Mutating an antibody Fv against an AraC family regulator

The target, an AraC family transcriptional regulator from Enterobacterales, possibly a single domain of it: MRRMFLRYTGKTPKEYYLDARLDLALSLLKQQGNSVGEVADTLNFFDSFHFSKAFKHKFGYAPSAVLKNTDQHPTDASPHN

The starting antibody Fv: VH: QVQLQQSGGGLVQPGGSMKIFCAASGFSFYDSAIDWVRQSPEKGLEWVAEISSPSGTSETYYAESVKGRFTITRDDSKSRMSLQMNSLRAEDTGIYYCSGMEGGINYWGQGTTVTVSS VL: DIQLTQTPLSLPVSLGDQASISCRSSQSLLSGGPNYFIHWYLQKPGQSPKLLIYKASNRASGVPDRFSGSGSGTDFTLKISSVEAEDLGVYFCSQGYDNYTFGGGTKLEIK

Co-folded model of the target and the binder:
């Protein structure tokens, strides 16, 4: 089962599920009114510390950086998380 | 049966180097983030580093107190990771644990003692 | 960094007593949803820590229902309704809100 899933998807079932949760996390963070902690909790991560590391691993930037970009001033130099 | 087995450790002089290991059985580092946490009488439990592994690649993260001195490497063929510790200081003395989640359960290795003393 | 302060440092009890251990954070641990990012661990003598409670009140798999967690904001409590001999050790709270830090520990001792 795991080897066949890896062959067809390029991922283990756990990796595929985590990857989908992080894609949803990005979408939720772009919506106004969602905090990093709320997204992490809603998507059933252990805490926002572990969520933020997984998110940064996938996307190359912290979840807090997404929140800053939603204010429509992309040159804002506010510190990250 | 899921287990994290640790090895290495011992006595080292300040400025020296040491490598410690965490090996999994019944547990895949490929699928799960693993943390290093150390314990000392002076600072208690302290997070040190993490290796995370979504998508078959891994990223490493370090506490500021060890960044630039400590390096995690992973060997997926042996379900093993190592923590290379360079430029060791007295404040690095402690029991080092690896820890991770598998099947909704939090597992910890048995601990490896590192003593930095002249 | 978020500081966690545990009290008491040592808690002597008799078997069958209720025990209560406090953890106070320097700032709120609220997730923004219904949960708090605080966790509780037990380290038995000569052993590594083991997760008891996650997100303030959820028991980890295999943890007996005599263990319960509660609290809000900055004040959190771990309760043991009837202490058994196997509950000896040091209890740690931890938080994962901003970074990953631990309380100083509370040693549960049988008189």
């Amino acid at each position: 089962m795991r080897r066949m899933f890896l062959r067809y998807t390029g991922k283990t079932p756990k990796e595929y599920y985590l990857d989908a949760r992080l894609d949803l996390a990005l979408s939720l963070l772009k919506q106004q009114g969602n905090s990093v902690g709320e997204v992490a909790d809603t998507l059933n991560f252990f805490d926002s510390f572990h969520f933020s590391k997984a998110f940064k691993h996938k996307f190359g930037y912290a979840p807090s950086a997404v929140l800053k970009n939603t204010d429509q001033h992309p040159t804002d130099a506010s510190p990250h998380n | 049966q899921v287990q994290l087995q640790q090895s290495g450790g011992g006595l080292v002089q300040p400025g020296g180097s040491m490598k410690i290991f965490c090996a999994a059985s019944g547990f895949s580092f490929y699928d799960s983030a693993i943390d290093w946490v150390r314990q000392s009488p002076e600072k208690g439990l302290e997070w040190v580093a993490e290796i995370s592994s979504p998508s078959g690649t891994s990223e490493t993260y370090y506490a500021e107190s060890v960044k630039g001195r400590f390096t995690i490497t992973r060997d997926d063929s042996k379900s093993r990771m190592s923590l290379q510790m360079n430029s060791l200081r007295a404040e690095d003395t402690g029991i080092y644990y690896c820890s991770g989640m598998e099947g909704g359960i939090n597992y910890w290795g048995q601990g490896t003692t590192v003593t930095v003393s002249s | 960094d978020i500081q966690l302060t545990q009290t008491p440092l040592s808690l002597p009890v008799s078997l069958g007593d209720q025990a209560s251990i406090s953890c106070r954070s320097s700032q709120s641990l609220l997730s923004g949803g219904p949960n708090y990012f605080i966790h509780w661990y037990l380290q038995k003598p000569g052993q590594s820590p083991k997760l008891l409670i996650y997100k303030a009140s959820n028991r980890a798999s295999g943890v007996p229902d005599r263990f319960s967690g509660s609290g809000s904001g900055t004040d959190f409590t771990l309760k043991i309704s009837s202490v058994e001999a196997e509950d000896l050790g040091v209890y740690f709270c931890s938080q994962g809100y901003d970074n990953y830090t631990f309380g100083g520990g509370t040693k549960l001792e049988i008189k």

The light chain meets the target's Asp41 and a stretch from Phe45 to His50 that mixes aromatic and polar side chains. The heavy chain reaches Phe49, His50, Lys53 and His57, along with a mostly charged patch at Arg2, Thr12, Lys14 and Glu15. Residues are numbered sequentially along each chain, without an antibody numbering scheme, and the parent sequence is always the best design so far. All structures and binding effects here are computed, so experiments might show something different.

1. Does heavy-chain Ser55Asn/light-chain Ser31Tyr bind better or worse than the parent sequence? Result: Worse, by prediction. In the parent, heavy-chain Ser55 hydrogen-bonds through its backbone to target Glu15, and light-chain Ser31 bonds to target Glu38 and Asp41. The variant cannot be placed reliably. Tyrosine may be too bulky for the serine's position, but the two mutations are not separated.

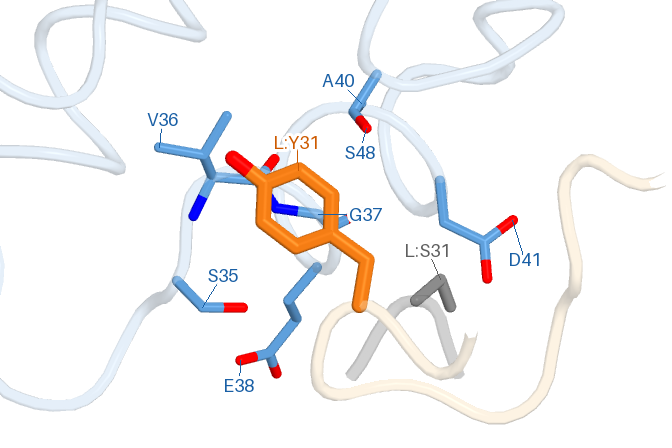
Light-chain Ser31Tyr overlaid on the parent's pose near target Glu38 and Asp41, with the old side chain gray, the new one orange and target residues blue. Here and below, any dashes link polar atoms that lie close in one sampled model; the description keeps to bonds found in a majority of the models.

2. For someone deciding whether to order it, how does heavy-chain Ser58Asn with light-chain Pro34Asp/Asn35Gln compare? Result: Predicted binding drops, and the pose is uncertain. Heavy-chain Ser58 and light-chain Pro34 only graze the target, whereas light-chain Asn35 hydrogen-bonds to target Asp41 through both backbone and side chain. The longer glutamine may overshoot, and the new aspartate may repel Asp41.

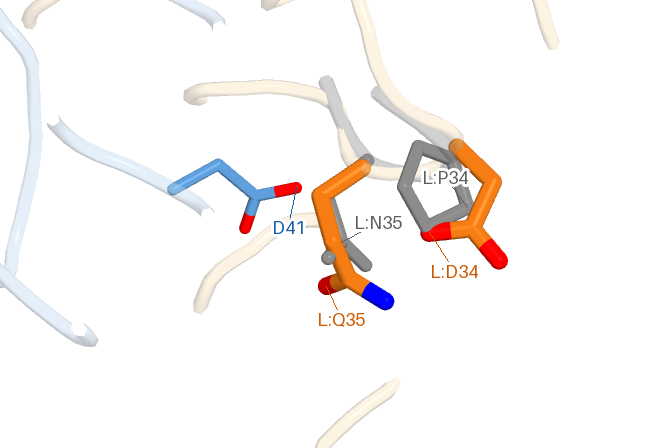
Light-chain Pro34Asp/Asn35Gln beside target Asp41.

3. Does heavy-chain Asp35Ile/light-chain Tyr54Arg reduce affinity? Result: Yes, predicted affinity decreases. In the parent, heavy-chain Asp35 hydrogen-bonds to target His50, and light-chain Tyr54 rests against target Phe46. No dependable pose emerges, but isoleucine's side chain cannot make that bond, and arginine replaces an aromatic surface with a flexible, charged one. Either could account for the loss.

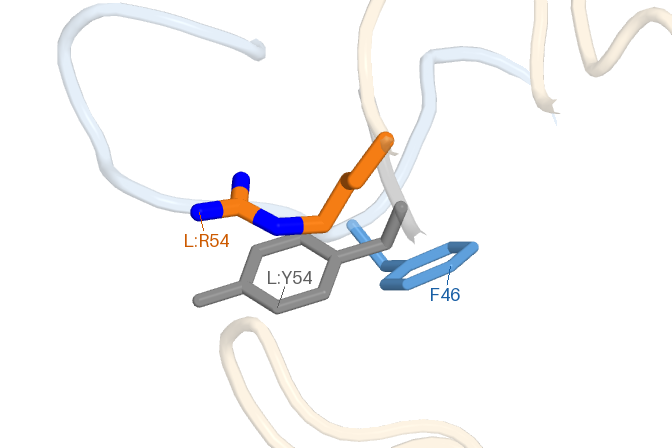
Light-chain Tyr54Arg beside target Phe46.

4. Does light-chain Pro34His/Gly96Asp make the antibody less effective at binding? Result: Yes, it is predicted to be less effective. Pro34 is peripheral, but Gly96 in CDR-L3 pairs its backbone with those of target Ser48 and Phe49. The variant's placement is unresolved. An aspartate here plausibly crowds that close approach and brings negative charge near target Asp47.

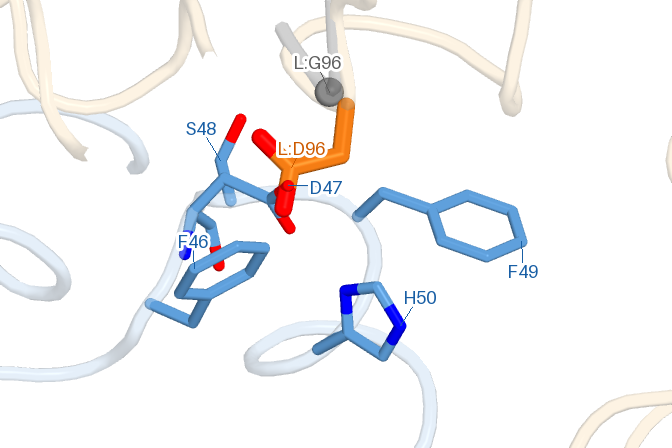
Light-chain Gly96Asp overlaid on the parent's pose near target Asp47, Ser48 and Phe49.

5. Would heavy-chain Glu59Gln/light-chain Lys55Phe lose grip on the target? Result: Yes, its modelled grip loosens, with no reliable pose. In the parent, heavy-chain Glu59 lies against target His57. Light-chain Lys55 forms a salt bridge with target Asp41, bonds to the Phe45 backbone and leans on Phe46. Phenylalanine can supply neither polar interaction, making it the likelier cause.

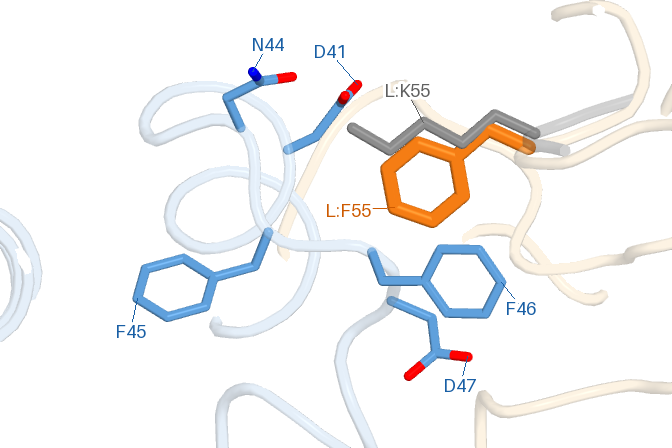
Light-chain Lys55Phe overlaid on the parent's pose near target Asp41, Phe45 and Phe46.

6. Does light-chain Gly96Leu/Tyr100Ile leave binding better or worse? Result: Worse, according to the prediction. This variant adds bulk where Gly96 meets the target backbone and removes the Tyr100 ring that covers target Phe49 and His50. Its structure on the target is uncertain, so crowding and lost packing are both only possibilities.

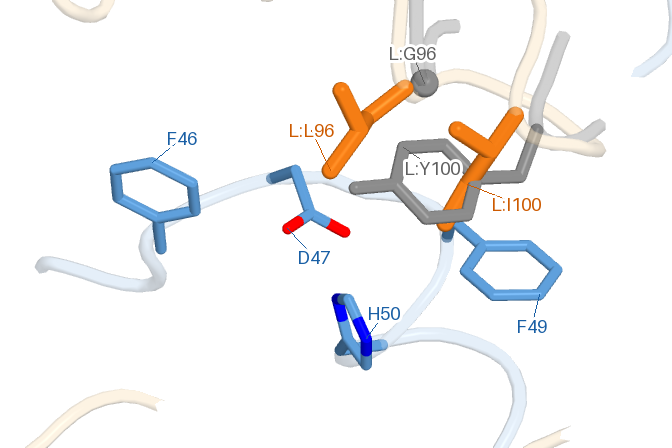
Light-chain Gly96Leu/Tyr100Ile near target Asp47, Phe49 and His50.

7. Before anyone orders heavy-chain Ser58Ala/Glu59Val, how does it compare with the parent? Result: Predicted binding is about the same, and the parent is kept. Val59 packs against target His57 as the glutamate did, while Ala58 gives up only a glancing contact. The backbone bond from heavy-chain Ser55 to target Glu15 also disappears. Position 59 apparently does not need a charge in this setting.

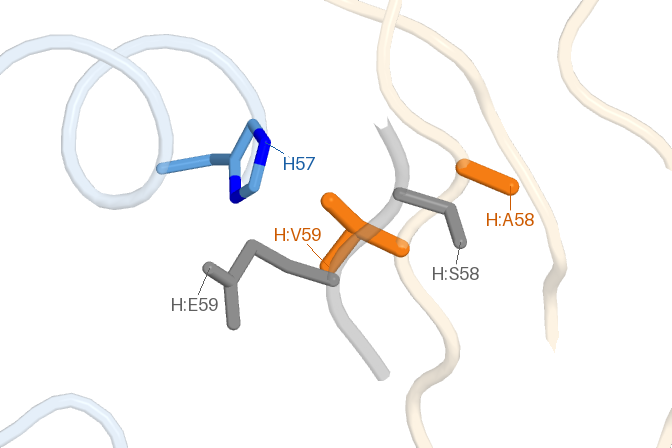
Heavy-chain Ser58Ala/Glu59Val beside target His57.

8. Does heavy-chain Pro54Leu/Ser55Asn/Gly104Phe reduce affinity? Result: No, predicted affinity increases greatly, and this becomes the parent sequence. In CDR-H2, Pro54 contacted only target His57, while Leu54 gives up a backbone bond there but packs among Leu18, Asp19, Leu22, His57 and Lys58. Asn55 bonds to target Asp19 where serine bonded to Glu15. In CDR-H3, Gly104 had no stable contact, while Phe104 lies against target Asn44, Phe45 and Phe46. Heavy-chain Thr57 also gains a bond to target His57, and heavy-chain Met101 reaches Phe46. Covering two largely hydrophobic patches probably explains the gain, though no single mutation can be credited.

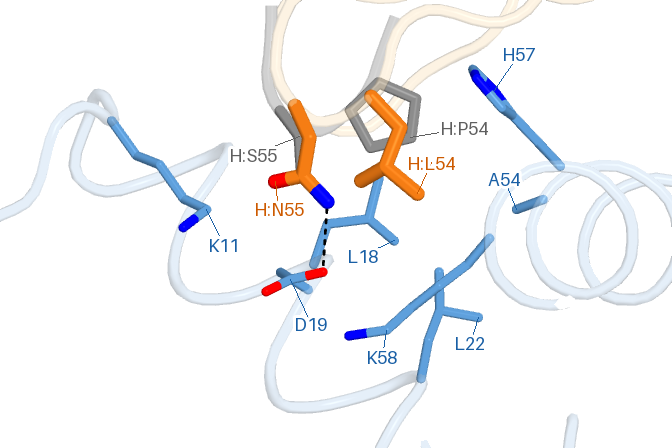
Heavy-chain Pro54Leu/Ser55Asn among target Leu18, Asp19, Leu22, His57 and Lys58.

9. Does heavy-chain Ser53Phe/light-chain Tyr100Met make binding less effective? Result: No, it is predicted to be more effective, and both mutations carry forward. Heavy-chain Phe53 only brushes target Leu18 and His57, as the serine did. Light-chain Met100 keeps the tyrosine's packing on target Phe49 but loses that on His50. These contacts do not explain the improvement.

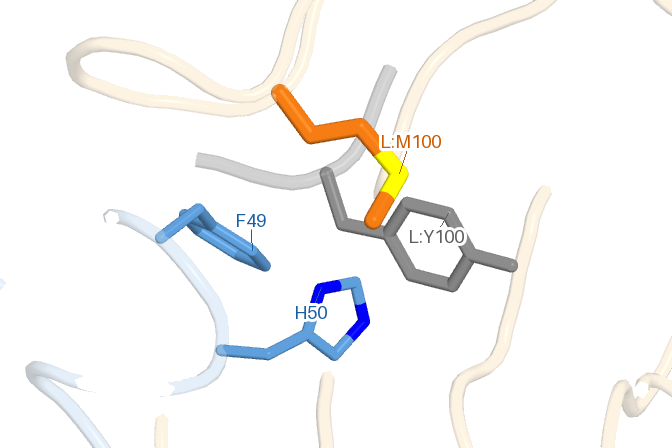
Light-chain Tyr100Met beside target Phe49 and His50.

10. Would heavy-chain Leu54Phe/Phe104Asp with light-chain Ser31Asp lose grip? Result: Yes, its predicted grip loosens sharply. Heavy-chain Phe54 touches the same residues as the leucine, but Asp104 abandons the packing on target Asn44, Phe45 and Phe46. Light-chain position 31, out of steady contact in this parent, now puts an acid near target Glu38. Heavy-chain Asn55 and Tyr61 lose hydrogen bonds, while Glu50 gains one. Losing the ring at 104 seems the most likely cause.

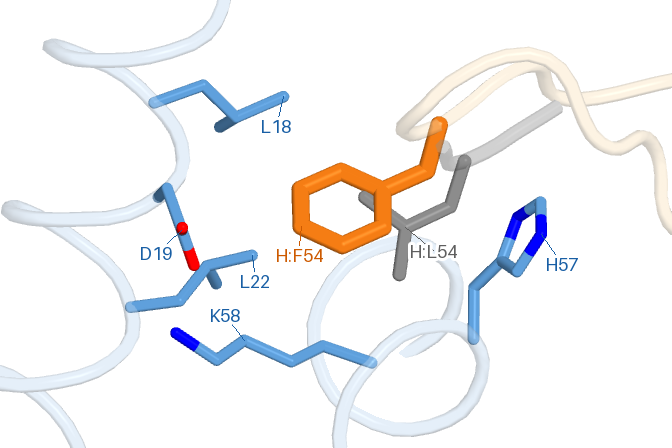
Heavy-chain Leu54Phe among target Leu18, Asp19, Leu22, His57 and Lys58.

11. Is heavy-chain Glu59Tyr/light-chain Asn35Leu better or worse than the parent? Result: Far worse, by prediction. Heavy-chain Tyr59 extends its packing from target His57 to Lys53 and Ala54, but heavy-chain Ser52 and Tyr61 lose their bonds to His57. Light-chain Leu35 still touches target Asp41 without the asparagine's hydrogen bonds, and light-chain Phe37 shifts from Asp41 to Phe46. The extra packing apparently cannot make up for the lost polar pairing.

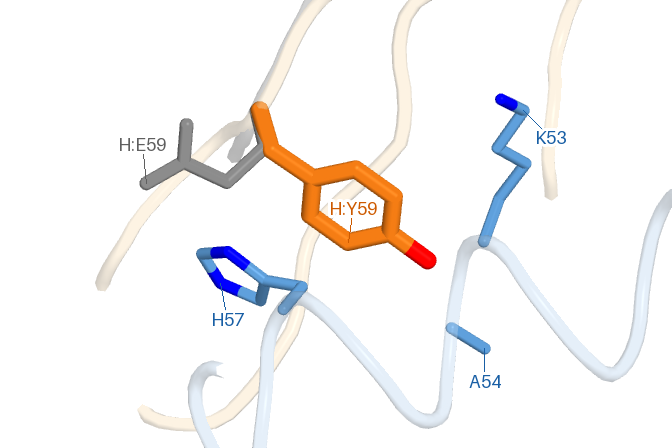
Heavy-chain Glu59Tyr near target Lys53, Ala54 and His57, with the parent overlaid on the variant's pose.

12. For someone weighing an order, how does heavy-chain Phe104Thr with light-chain Ser31Tyr/Gly33Asp fare? Result: Predicted binding drops steeply, and no trustworthy pose is found. Threonine is probably too small to replace heavy-chain Phe104 against target Phe45 and Phe46. Light-chain Ser31 has no stable contact to lose, but Gly33 skirts target Glu38 and Asp41, which could repel an aspartate.

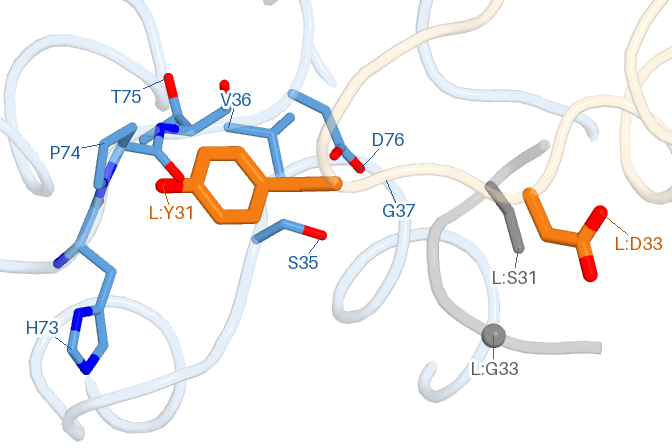
Light-chain Ser31Tyr/Gly33Asp overlaid on the parent's pose near target Ser35, Val36 and Gly37.

13. Does light-chain Gly96Asp/Asp98Leu reduce affinity? Result: Yes, predicted affinity falls a long way, and the placement is again uncertain. In the parent, Asp98 scarcely reaches target Phe49, while Gly96 pairs with the Ser48 and Phe49 backbone. Gly96Asp has now lost alongside two different partners, which points toward it without isolating it.

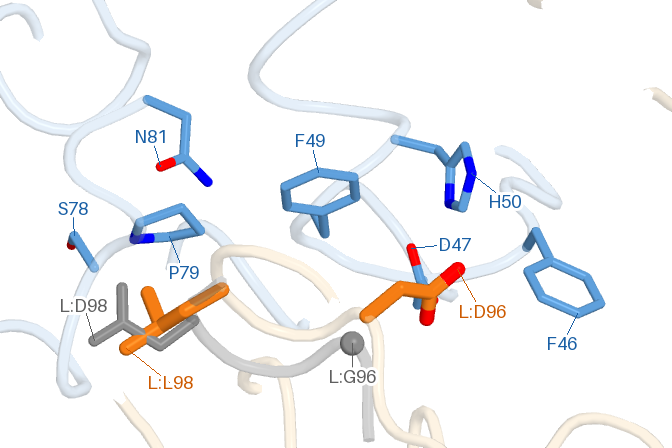
Light-chain Gly96Asp/Asp98Leu overlaid on the parent's pose near target Asp47, Phe49 and Ser78.

14. Does heavy-chain Met101Leu/light-chain Asn99Asp make binding less effective? Result: No, the model finds it more effective, and it becomes the parent sequence. Heavy-chain Leu101 keeps the methionine's contact with target Phe46 and adds His50, while heavy-chain Tyr61 gains packing on target Lys56. Light-chain position 99 remains at the fringe of Phe49. Branched leucine may fit better between the two rings, although the aspartate could also contribute.

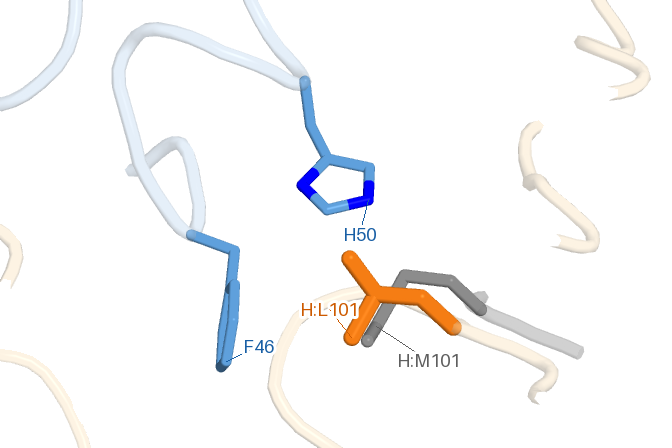
Heavy-chain Met101Leu beside target Phe46 and His50.

15. Would light-chain Gln27Asn/Tyr97Phe/Met100Ile lose grip? Result: Yes, its computed grip loosens greatly. Position 27 makes no lasting contact either way, and Ile100 still packs on target Phe49. Tyr97 bonded through its backbone to target Ser48 and Phe49 and packed on Ala77, whereas Phe97 only grazes the first two. Heavy-chain Ser52 also loses a backbone bond to target His57. Since the lost bonds involve backbone, the loop may have shifted, and either CDR-L3 mutation could be responsible.

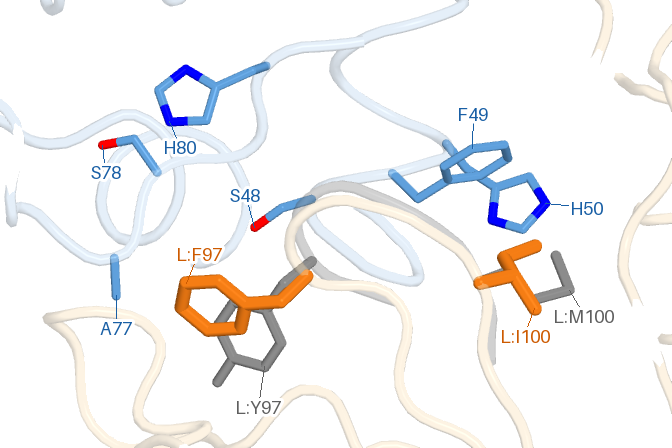
Light-chain Tyr97Phe/Met100Ile near target Ser48, Phe49 and Ala77.

16. Does heavy-chain Asp31Gly/light-chain Gly96Leu leave binding better or worse? Result: Far worse in the prediction, so the parent stays. Heavy-chain Gly31 loses the aspartate's packing and hydrogen bond at target Leu18. Light-chain Leu96 keeps the backbone pairing and adds packing on target Asp47 and Phe49, but drops another bond to Ser48. Despite small gains elsewhere, heavy-chain Glu50, Ser52 and Leu54 lose contacts with target Lys53, His57 and Leu22, respectively. Either mutation may unsettle the wider fit.

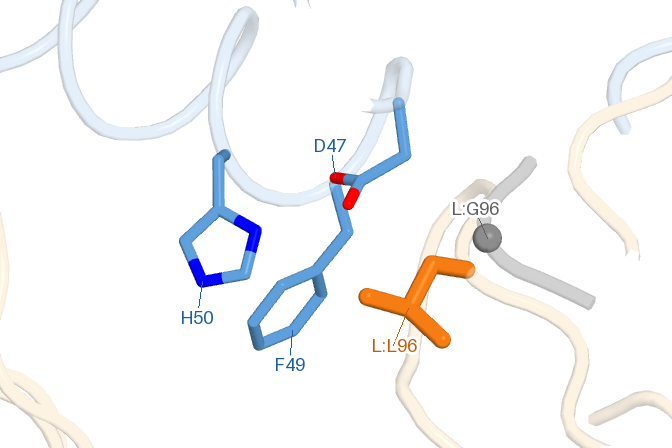
Light-chain Gly96Leu near target Asp47, Phe49 and His50.

The best design overall is variant 14, which carries heavy-chain Ser53Phe/Pro54Leu/Ser55Asn/Met101Leu/Gly104Phe and light-chain Asn99Asp/Tyr100Met. It has a confidently modelled interface and is predicted to bind far better than the start.

Its sequence: VH: QVQLQQSGGGLVQPGGSMKIFCAASGFSFYDSAIDWVRQSPEKGLEWVAEISFLNGTSETYYAESVKGRFTITRDDSKSRMSLQMNSLRAEDTGIYYCSGLEGFINYWGQGTTVTVSS VL: DIQLTQTPLSLPVSLGDQASISCRSSQSLLSGGPNYFIHWYLQKPGQSPKLLIYKASNRASGVPDRFSGSGSGTDFTLKISSVEAEDLGVYFCSQGYDDMTFGGGTKLEIK

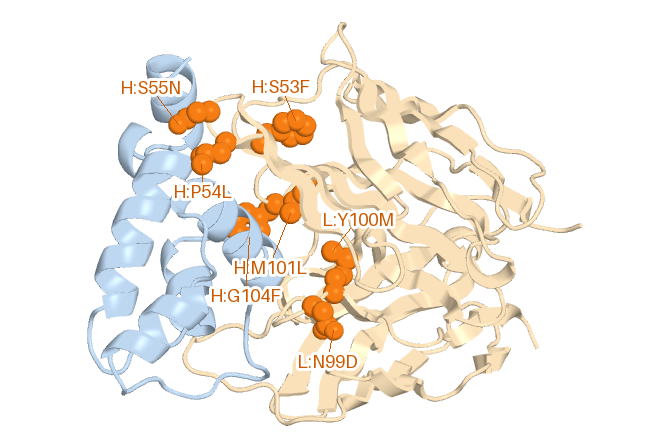
The final complex, with the target pale blue, the antibody pale orange and the side chains that differ from the start as orange spheres.

What does this target want from a binder? The predictions favor hydrophobic cover in two places. Target Phe46 and its neighbors take an aromatic ring at heavy-chain 104, supported by heavy-chain Leu101 and light-chain Leu51 and Tyr54. The patch around target Leu18, Leu22 and His57 takes leucine at heavy-chain 54. Nearby, heavy-chain Trp47 and light-chain Met100 cover target Phe49.

They also favor keeping the polar partners. Light-chain Asn35 and Lys55 hold target Asp41, and light-chain Gly96 and Tyr97 pair with the target at Ser48 and Phe49. On the heavy chain, Asp31 bonds to the target's Leu18 backbone, Asp35 and Glu50 to His50, and Ser52, Thr57 and Tyr61 to His57.

The changes to avoid, as far as these combined mutations show, are aspartate or leucine at light-chain 96, small polar residues at heavy-chain 104, new acids near target Glu38 and Asp41, and hydrophobic replacements for hydrogen-bonding side chains, even when they preserve packing.